Side-chain swaps in a nanobody designed against UF64_03575

The target was the UPF0235 protein UF64_03575 from Rhodospirillales.

Target sequence: MSDPAPVLRSEPSGVRLFVRLTPKASRNAIGDVMVDANGQEQLKVSVTAVPENGKANQALIKLLAKAAKCPKSLVRIVSGQTDRTKTLLIDGNPEELMAKISQLTGRTDI

Starting nanobody, numbered sequentially along the chain: QWQLVESGGGLVQAGGSLRLSCTASGFIVGLYGTGWYRQTAGNEREWVAFIDEDGDTFYADSVKGRFTISRDNAKNTVYLQMNSLKPEDTAVYYCATFKRDKTFYAEYTIYWGQGTPVTVSS

Structure prediction before any mutation:
Amino acid sequence: MSDPAPVLRSEPSGVRLFVRLTPKASRNAIGDVMVDANGQEQLKVSVTAVPENGKANQALIKLLAKAAKCPKSLVRIVSGQTDRTKTLLIDGNPEELMAKISQLTGRTDI
Amino acid sequence: QWQLVESGGGLVQAGGSLRLSCTASGFIVGLYGTGWYRQTAGNEREWVAFIDEDGDTFYADSVKGRFTISRDNAKNTVYLQMNSLKPEDTAVYYCATFKRDKTFYAEYTIYWGQGTPVTVSS
Repeated sequence: MSDPAPVLRSEPSGVRLFVRLTPKASRNAIGDVMVDANGQEQLKVSVTAVPENGKANQALIKLLAKAAKCPKSLVRIVSGQTDRTKTLLIDGNPEELMAKISQLTGRTDI
Repeated sequence: QWQLVESGGGLVQAGGSLRLSCTASGFIVGLYGTGWYRQTAGNEREWVAFIDEDGDTFYADSVKGRFTISRDNAKNTVYLQMNSLKPEDTAVYYCATFKRDKTFYAEYTIYWGQGTPVTVSS
């Protein structure tokens, strides 16, 4: 692929966000966008929580929702539930969510 | 069984106000996130407002400053106060409560009300 697939995509019911999660990290942090071997952009996120019993997933959702100022109840992990490479769906108004979440990725041109 | 029942819809002139109610039965509404959605003919449901289990509130840009979502745990009810109504607010309004999967956070079960129609005349 000549260009990476974007980290954030608008969908009719919300936005789709690609994440690379590092559990058991030294701190909870939202990092930079990276490009994986398949040409997919991913937002790097670290959480201190362990990966077991959904704790890392819970911490990921809490951190992203707080940073994006969107309801954590509307964030779900639709792919990679047990993997570090995850696809999230955030339900809501697509245009508003694209604006809010683009700021986390360093992408402000909506 | 989990049920949500909306009420308070109707016909109102532009500039007017309505308060919608969403009363839950079979569960404690304050333990979950609940939102209001609206749908016009031929379109997908549009998110309007959301109150999460911590009481934090969120609004679509099209309704900020005009609509207020709130919860009364004693009545097991979520409200949408709609002020300064415009004809473009005409829709069927639905409340929905999201029961989240706590194992992997992959899914929620969404419990929808049956809807309450709102018509805003010009």

Every structure here was predicted, and every effect came from comparing computed interfaces rather than from measurement.

The first round swapped the nanobody's arginine 100 to tyrosine, in the CDR3 loop, and predicted affinity decreased. Arg100 had rested against the target's Ser73 and hydrogen-bonded to the backbone of Lys72, Ser73 and Val75, where a helix gives way to a strand. Arginine can donate several hydrogen bonds from the end of a flexible arm, which tyrosine's single hydroxyl probably could not match. The variant could not be placed on the target with confidence, and the starting design remained the running best.

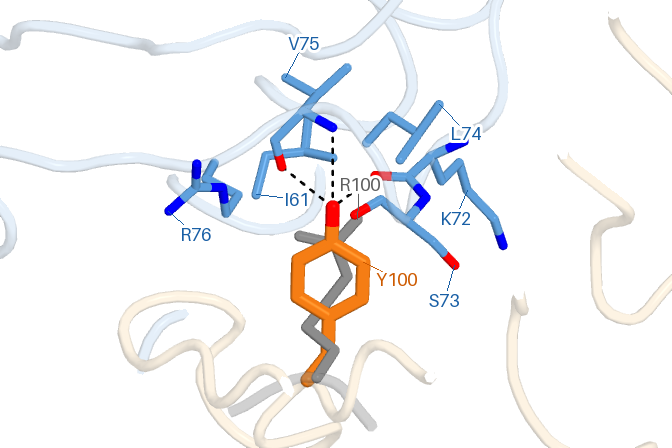
Arginine 100 to tyrosine, with the old side chain in gray, the new one in orange, and target residues including Lys72, Ser73 and Val75 in blue. In every panel, a dashed line is a polar contact in that particular model; some don't hold up in repeat predictions, and the text doesn't count them.

Round two changed glutamate 107 to threonine, also in CDR3, and gave a poorer predicted binder. Glu107 had formed a salt bridge with Arg76 on a target strand. Threonine is shorter and uncharged, so the loss of that pairing is the likely cause, although the variant's own contacts were uncertain.

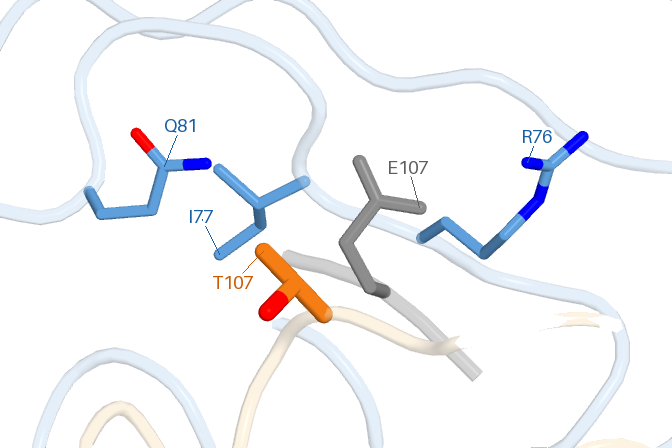
Glutamate 107 to threonine, beside the target's Arg76, Ile77 and Gln81.

Next came tyrosine 105 to threonine in the same loop, a swap computed to be unfavorable. Tyr105 had lain across the target's Gly54 and the helix residues Asn57, Gln58 and Ile61, with a hydrogen bond to Gln58 and another between its backbone and that of Ile77. No reliable pose emerged for the variant, but a small threonine would presumably leave much of that surface uncovered.

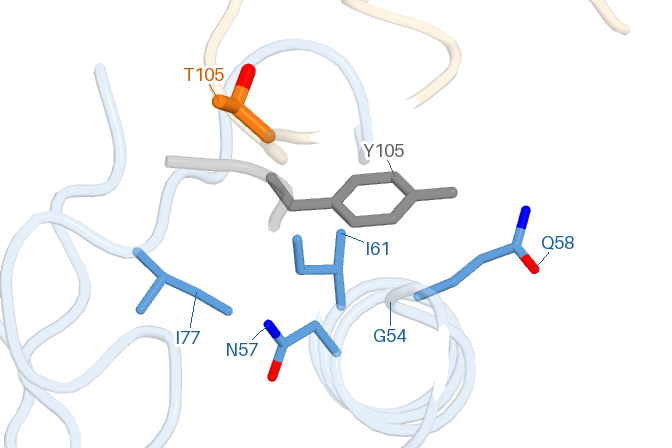
Tyrosine 105 to threonine, overlaid on the earlier pose, with the target's Gly54, Asn57, Gln58 and Ile61.

In round four, aspartate 52 to tryptophan in CDR2 was predicted to diminish binding sharply. Asp52 had made a salt bridge with the target's Lys72. Tryptophan removed the negative charge and added a bulky double ring. Either could have mattered, and without a trustworthy model of the new complex the two could not be separated.

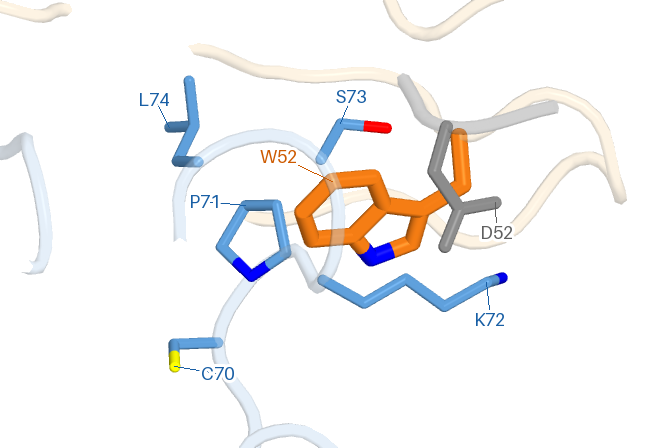
Aspartate 52 to tryptophan, overlaid on the earlier pose, near the target's Pro71, Lys72 and Ser73.

Round five took phenylalanine 58 to aspartate, again in CDR2. Predicted affinity was far lower. The ring of Phe58 had sat against a target loop made of Lys69, Cys70 and Pro71. Where the aspartate would sit was unclear, but a small charged group that prefers water seems a poor substitute for a broad nonpolar face next to a proline.

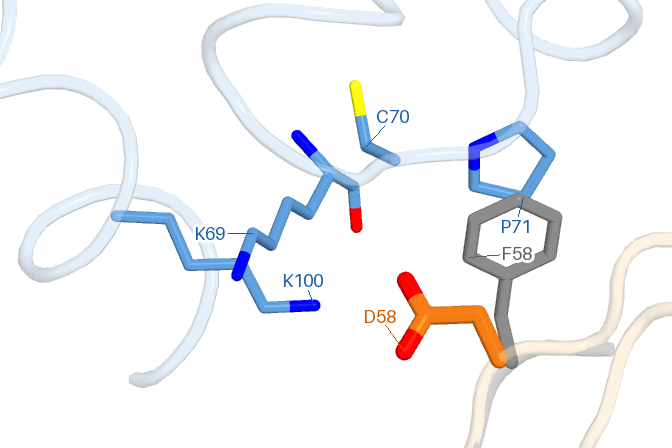
Phenylalanine 58 to aspartate, overlaid on the earlier pose, with the target's Lys69, Cys70 and Pro71.

With tyrosine 105 to leucine in round six, predicted affinity decreased. Leucine is hydrophobic, but like threonine it lacks the flat ring that had stretched from the target's Gly54 to Ile61, and its side chain cannot hydrogen-bond to Gln58. The pose was uncertain, though the result suggested that this site asks for more than a greasy side chain.

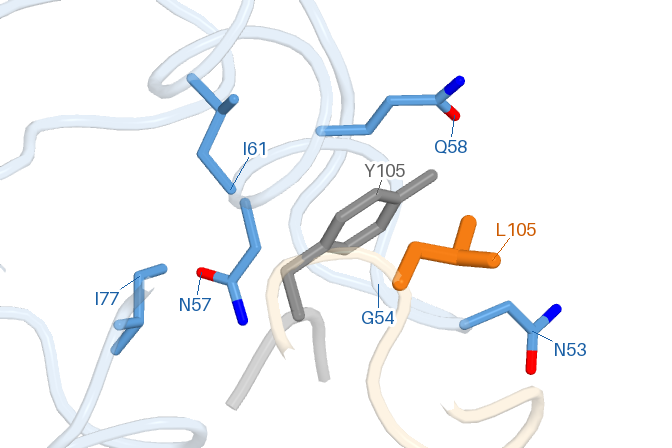
Tyrosine 105 to leucine, facing the target's Gly54, Asn57, Gln58 and Ile61.

The seventh round, phenylalanine 58 to leucine, produced a poorer predicted binder than the running best. The penalty was smaller than with aspartate, perhaps because leucine could supply some of the nonpolar contact that the ring had made with the target's Lys69, Cys70 and Pro71. There was no dependable structure in which to check this.

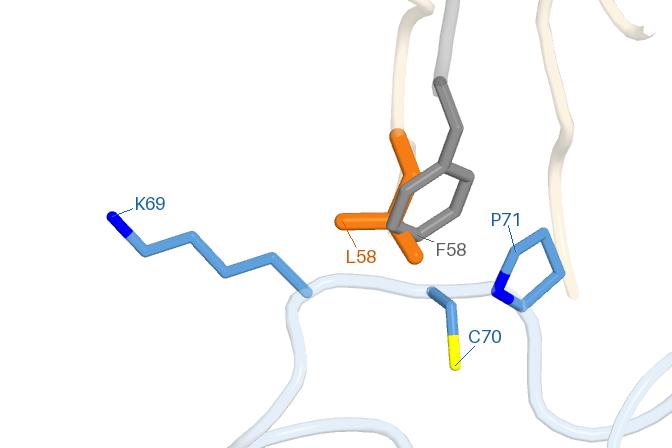
Phenylalanine 58 to leucine, next to the target's Lys69, Cys70 and Pro71.

Swapping phenylalanine 104 to tryptophan in CDR3 was computed to be unfavorable in round eight. Phe104 had leaned on the target's Gln81 and Thr82 and made a backbone hydrogen bond to Asn57. The larger ring may have been hard to fit while keeping that bond, but the variant's placement was too doubtful to say.

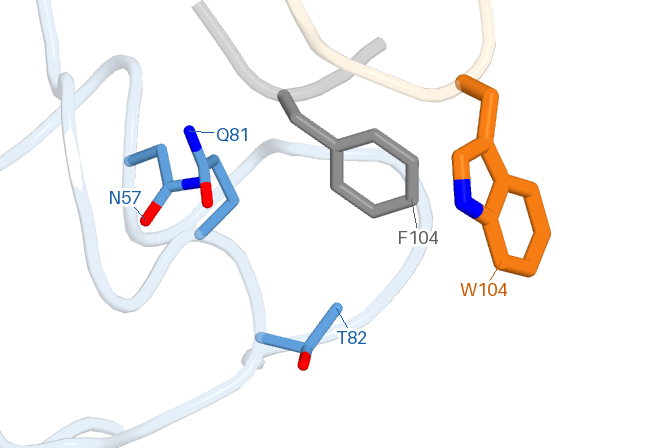
Phenylalanine 104 to tryptophan, overlaid on the earlier pose, with the target's Asn57, Gln81 and Thr82.

Round nine changed phenylalanine 50 to arginine in CDR2, and predicted affinity decreased steeply. Phe50 had covered the target's Pro71, Ser73 and Leu74. The prediction did not settle on a pose for the variant. Plausibly, a charge was costly to bury against proline and leucine, especially a positive one close to the target's Lys72.

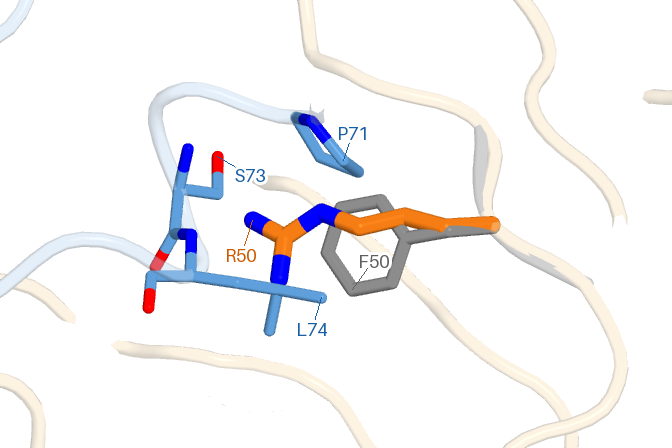
Phenylalanine 50 to arginine, overlaid on the earlier pose, against the target's Pro71, Ser73 and Leu74.

Aspartate 54 to tyrosine, the CDR2 swap of round ten, was predicted to diminish binding. Along with the nanobody's Asp52 and Glu53, Asp54 had been salt-bridged to the target's Lys72. A neutral ring probably weakened this acidic cluster, though the tyrosine's contacts could not be established.

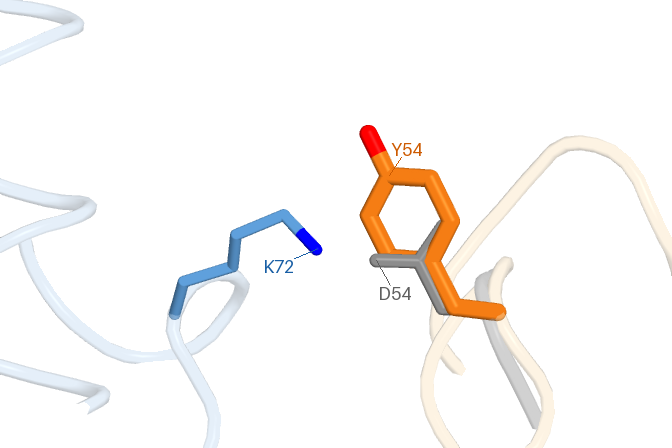
Aspartate 54 to tyrosine, overlaid on the earlier pose, with the target's Lys72.

Round eleven tried arginine 100 to leucine, and predicted affinity was lower. The new complex was poorly defined, but a leucine side chain has no way to hydrogen-bond to the target backbone at Lys72, Ser73 and Val75. Taken with the tyrosine result, this suggested that arginine's polar tip mattered more than bulk. The starting design was still the running best.

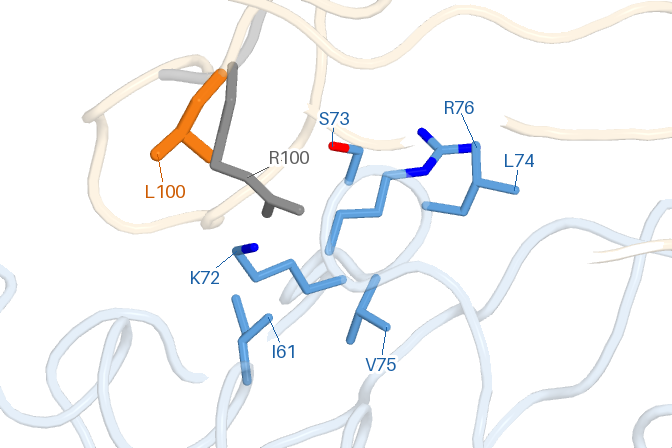
Arginine 100 to leucine, overlaid on the earlier pose, near the target's Lys72, Ser73 and Val75.

In round twelve, threonine 103 to arginine in CDR3 gave a far better predicted binder. Thr103 had only grazed the target's Asn53 and Gly54, and Arg103 made no consistent contact with the target at all. Elsewhere, the nanobody's framework residue Trp47 gained contact with the target's Leu74. The contacts at position 103 did not explain so large a gain, which may have come indirectly from how the loop or the whole nanobody sat. This variant became the running best.

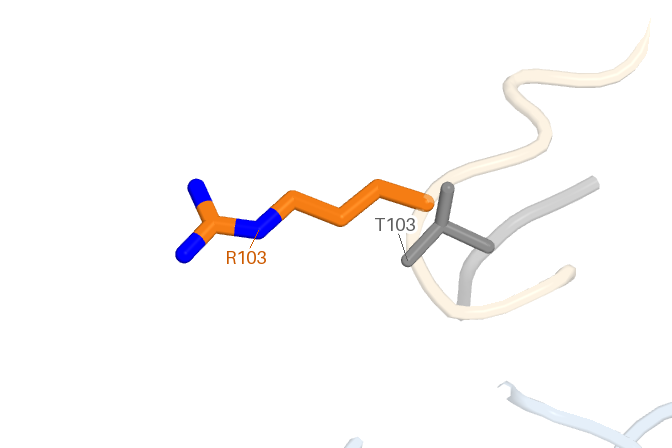
Threonine 103 to arginine, with no target residue close enough to be drawn.

Working from the Arg103 design, round thirteen swapped tyrosine 108 to leucine in CDR3. The change was computed to be unfavorable. Tyr108 had touched both Leu74 and Arg76 of the target, whereas leucine reached only Arg76. The nanobody's Asp52 and Glu53 also lost their hydrogen bonds to the target's Ser73, and Phe104 came away from the target's Gln81. The ring may therefore have helped to seat other parts of the interface.

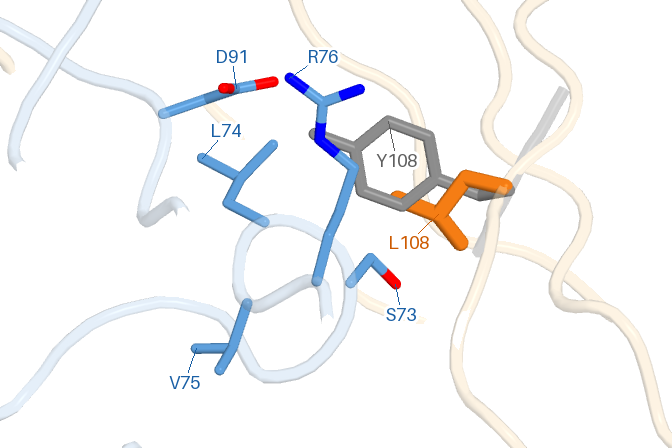
Tyrosine 108 to leucine, with the target's Leu74, Arg76 and Asp91.

Round fourteen made the tyrosine 105 to leucine swap in the Arg103 design, and predicted affinity was much lower. Tyrosine had contacted the target's Gly54, Gln58 and Ile61, but leucine kept only Gln58, and the nanobody shifted. Its Asp52 lost the salt bridge to Lys72 and the hydrogen bond to Ser73, while its Trp47 moved from the target's Leu74 to Ser13. New contacts from the nanobody's Tyr37 and Phe98, to the target's Asp91 and Arg76 respectively, apparently did not compensate.

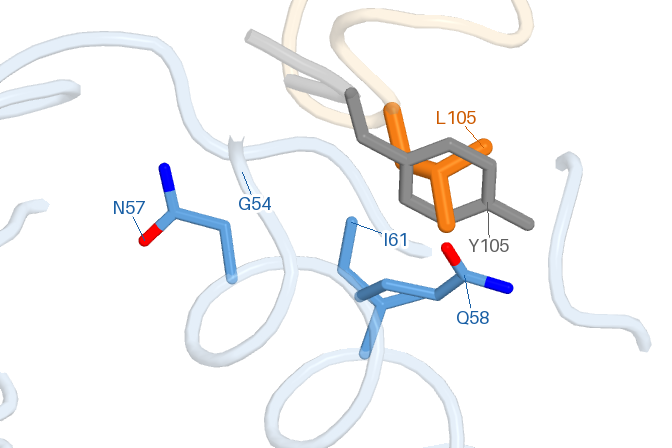
Tyrosine 105 to leucine, among the target's Gly54, Asn57, Gln58 and Ile61.

Phenylalanine 104 to threonine followed in round fifteen and was predicted to boost binding. Thr104 kept the backbone hydrogen bond to the target's Asn57 but gave up the ring's contacts with Gln81 and Thr82, and the nanobody's Ala106 lost a contact with the target's Ile77. Those losses did not account for a gain. Since the larger tryptophan had been unfavorable, one reading is that a compact side chain suited this part of the loop. Thr104 joined Arg103 in the running best.

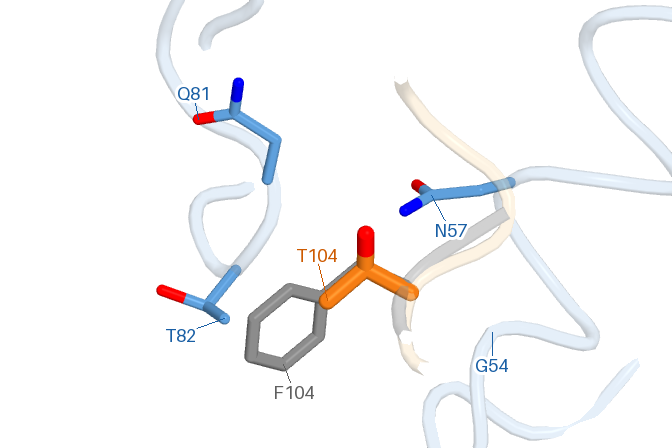
Phenylalanine 104 to threonine, near the target's Asn57, Gln81 and Thr82.

When round sixteen changed glutamate 53 to aspartate in CDR2, predicted affinity increased. Glu53 had formed a salt bridge with the target's Lys72 and a hydrogen bond with Ser73, and Asp53 kept only the salt bridge. The contacts alone gave no reason for the improvement, though a shorter side chain may give up less freedom in holding the same charge pair. Asp53 was carried forward with Arg103 and Thr104.

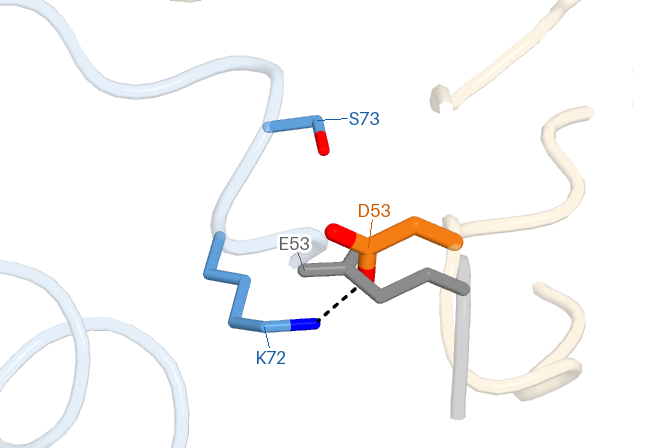
Glutamate 53 to aspartate, beside the target's Lys72 and Ser73.

Round seventeen put tyrosine 105 to leucine into this running best, yielding a far poorer predicted binder. Tyrosine had lain against the target's Gly54, Asn57 and Gln58, while leucine met Gln58 and Ile61. The nanobody also lost the backbone hydrogen bond from its Thr104 to Asn57, the hydrogen bond from its Tyr37 to Asp91, and the contact of its Trp47 with Leu74. As in round fourteen, the losses spread beyond the swap, suggesting that Tyr105 anchored the wider interface.

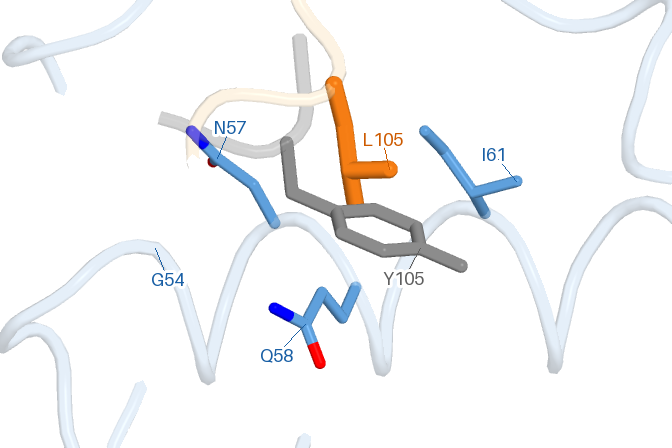
Tyrosine 105 to leucine, shown with the target's Gly54, Asn57, Gln58 and Ile61.

In round eighteen, phenylalanine 58 to glutamine was computed to be strongly unfavorable. A polar amide replaced the ring that had rested on the target's Lys69, Cys70 and Pro71, and the variant had no convincing placement. Both polar replacements at this position carried large penalties and leucine a more moderate one, which pointed to a need for nonpolar surface, although glutamine was tried in a different background.

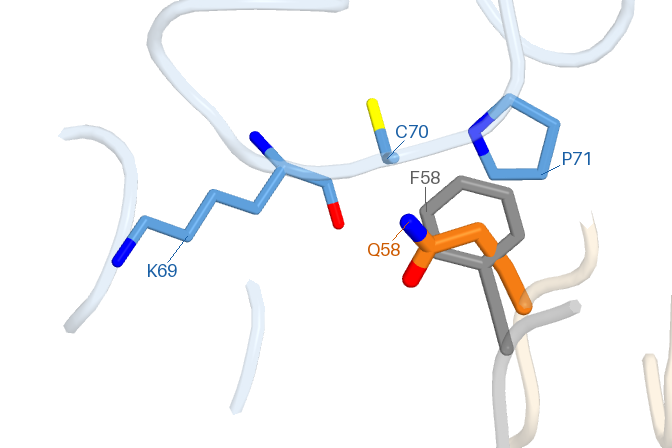
Phenylalanine 58 to glutamine, alongside the target's Lys69, Cys70 and Pro71.

The best design overall came from round sixteen and combined glutamate 53 to aspartate, threonine 103 to arginine and phenylalanine 104 to threonine. Its predicted affinity was far higher than that of the start, and its interface was modelled with confidence.

Final sequence: QWQLVESGGGLVQAGGSLRLSCTASGFIVGLYGTGWYRQTAGNEREWVAFIDDDGDTFYADSVKGRFTISRDNAKNTVYLQMNSLKPEDTAVYYCATFKRDKRTYAEYTIYWGQGTPVTVSS

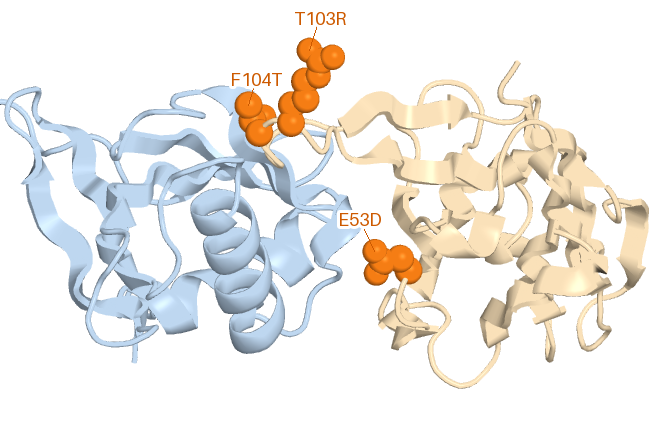
The whole final complex, with the target in pale blue, the nanobody in pale orange and the side chains that differ from the start as orange spheres.

Against this target, the predictions favored a CDR2 that pairs acids with aromatic rings. Aspartates at nanobody positions 52, 53 and 54 gathered around the target's Lys72, while Phe50 and Phe58 covered the surface around its Pro71. In CDR3, they favored Arg100 for hydrogen bonds to the target backbone, Tyr105 against the helix bearing Asn57 and Gln58, Glu107 opposite Arg76, and Tyr108 across Leu74 and Arg76. Arginine at 103 and the compact threonine at 104 also raised predicted affinity, for reasons the contacts left open.

The swaps to avoid, according to these predictions, were those that put polar or charged side chains at 50 or 58, traded the acids at 52, 54 or 107 for neutral residues, removed the arginine at 100 or enlarged the ring at 104. Leucine was no substitute for an aromatic ring at 58, 105 or 108, so a binder for this surface appeared to need broad, flat side chains at those positions as well as matching charges around Lys72 and Arg76.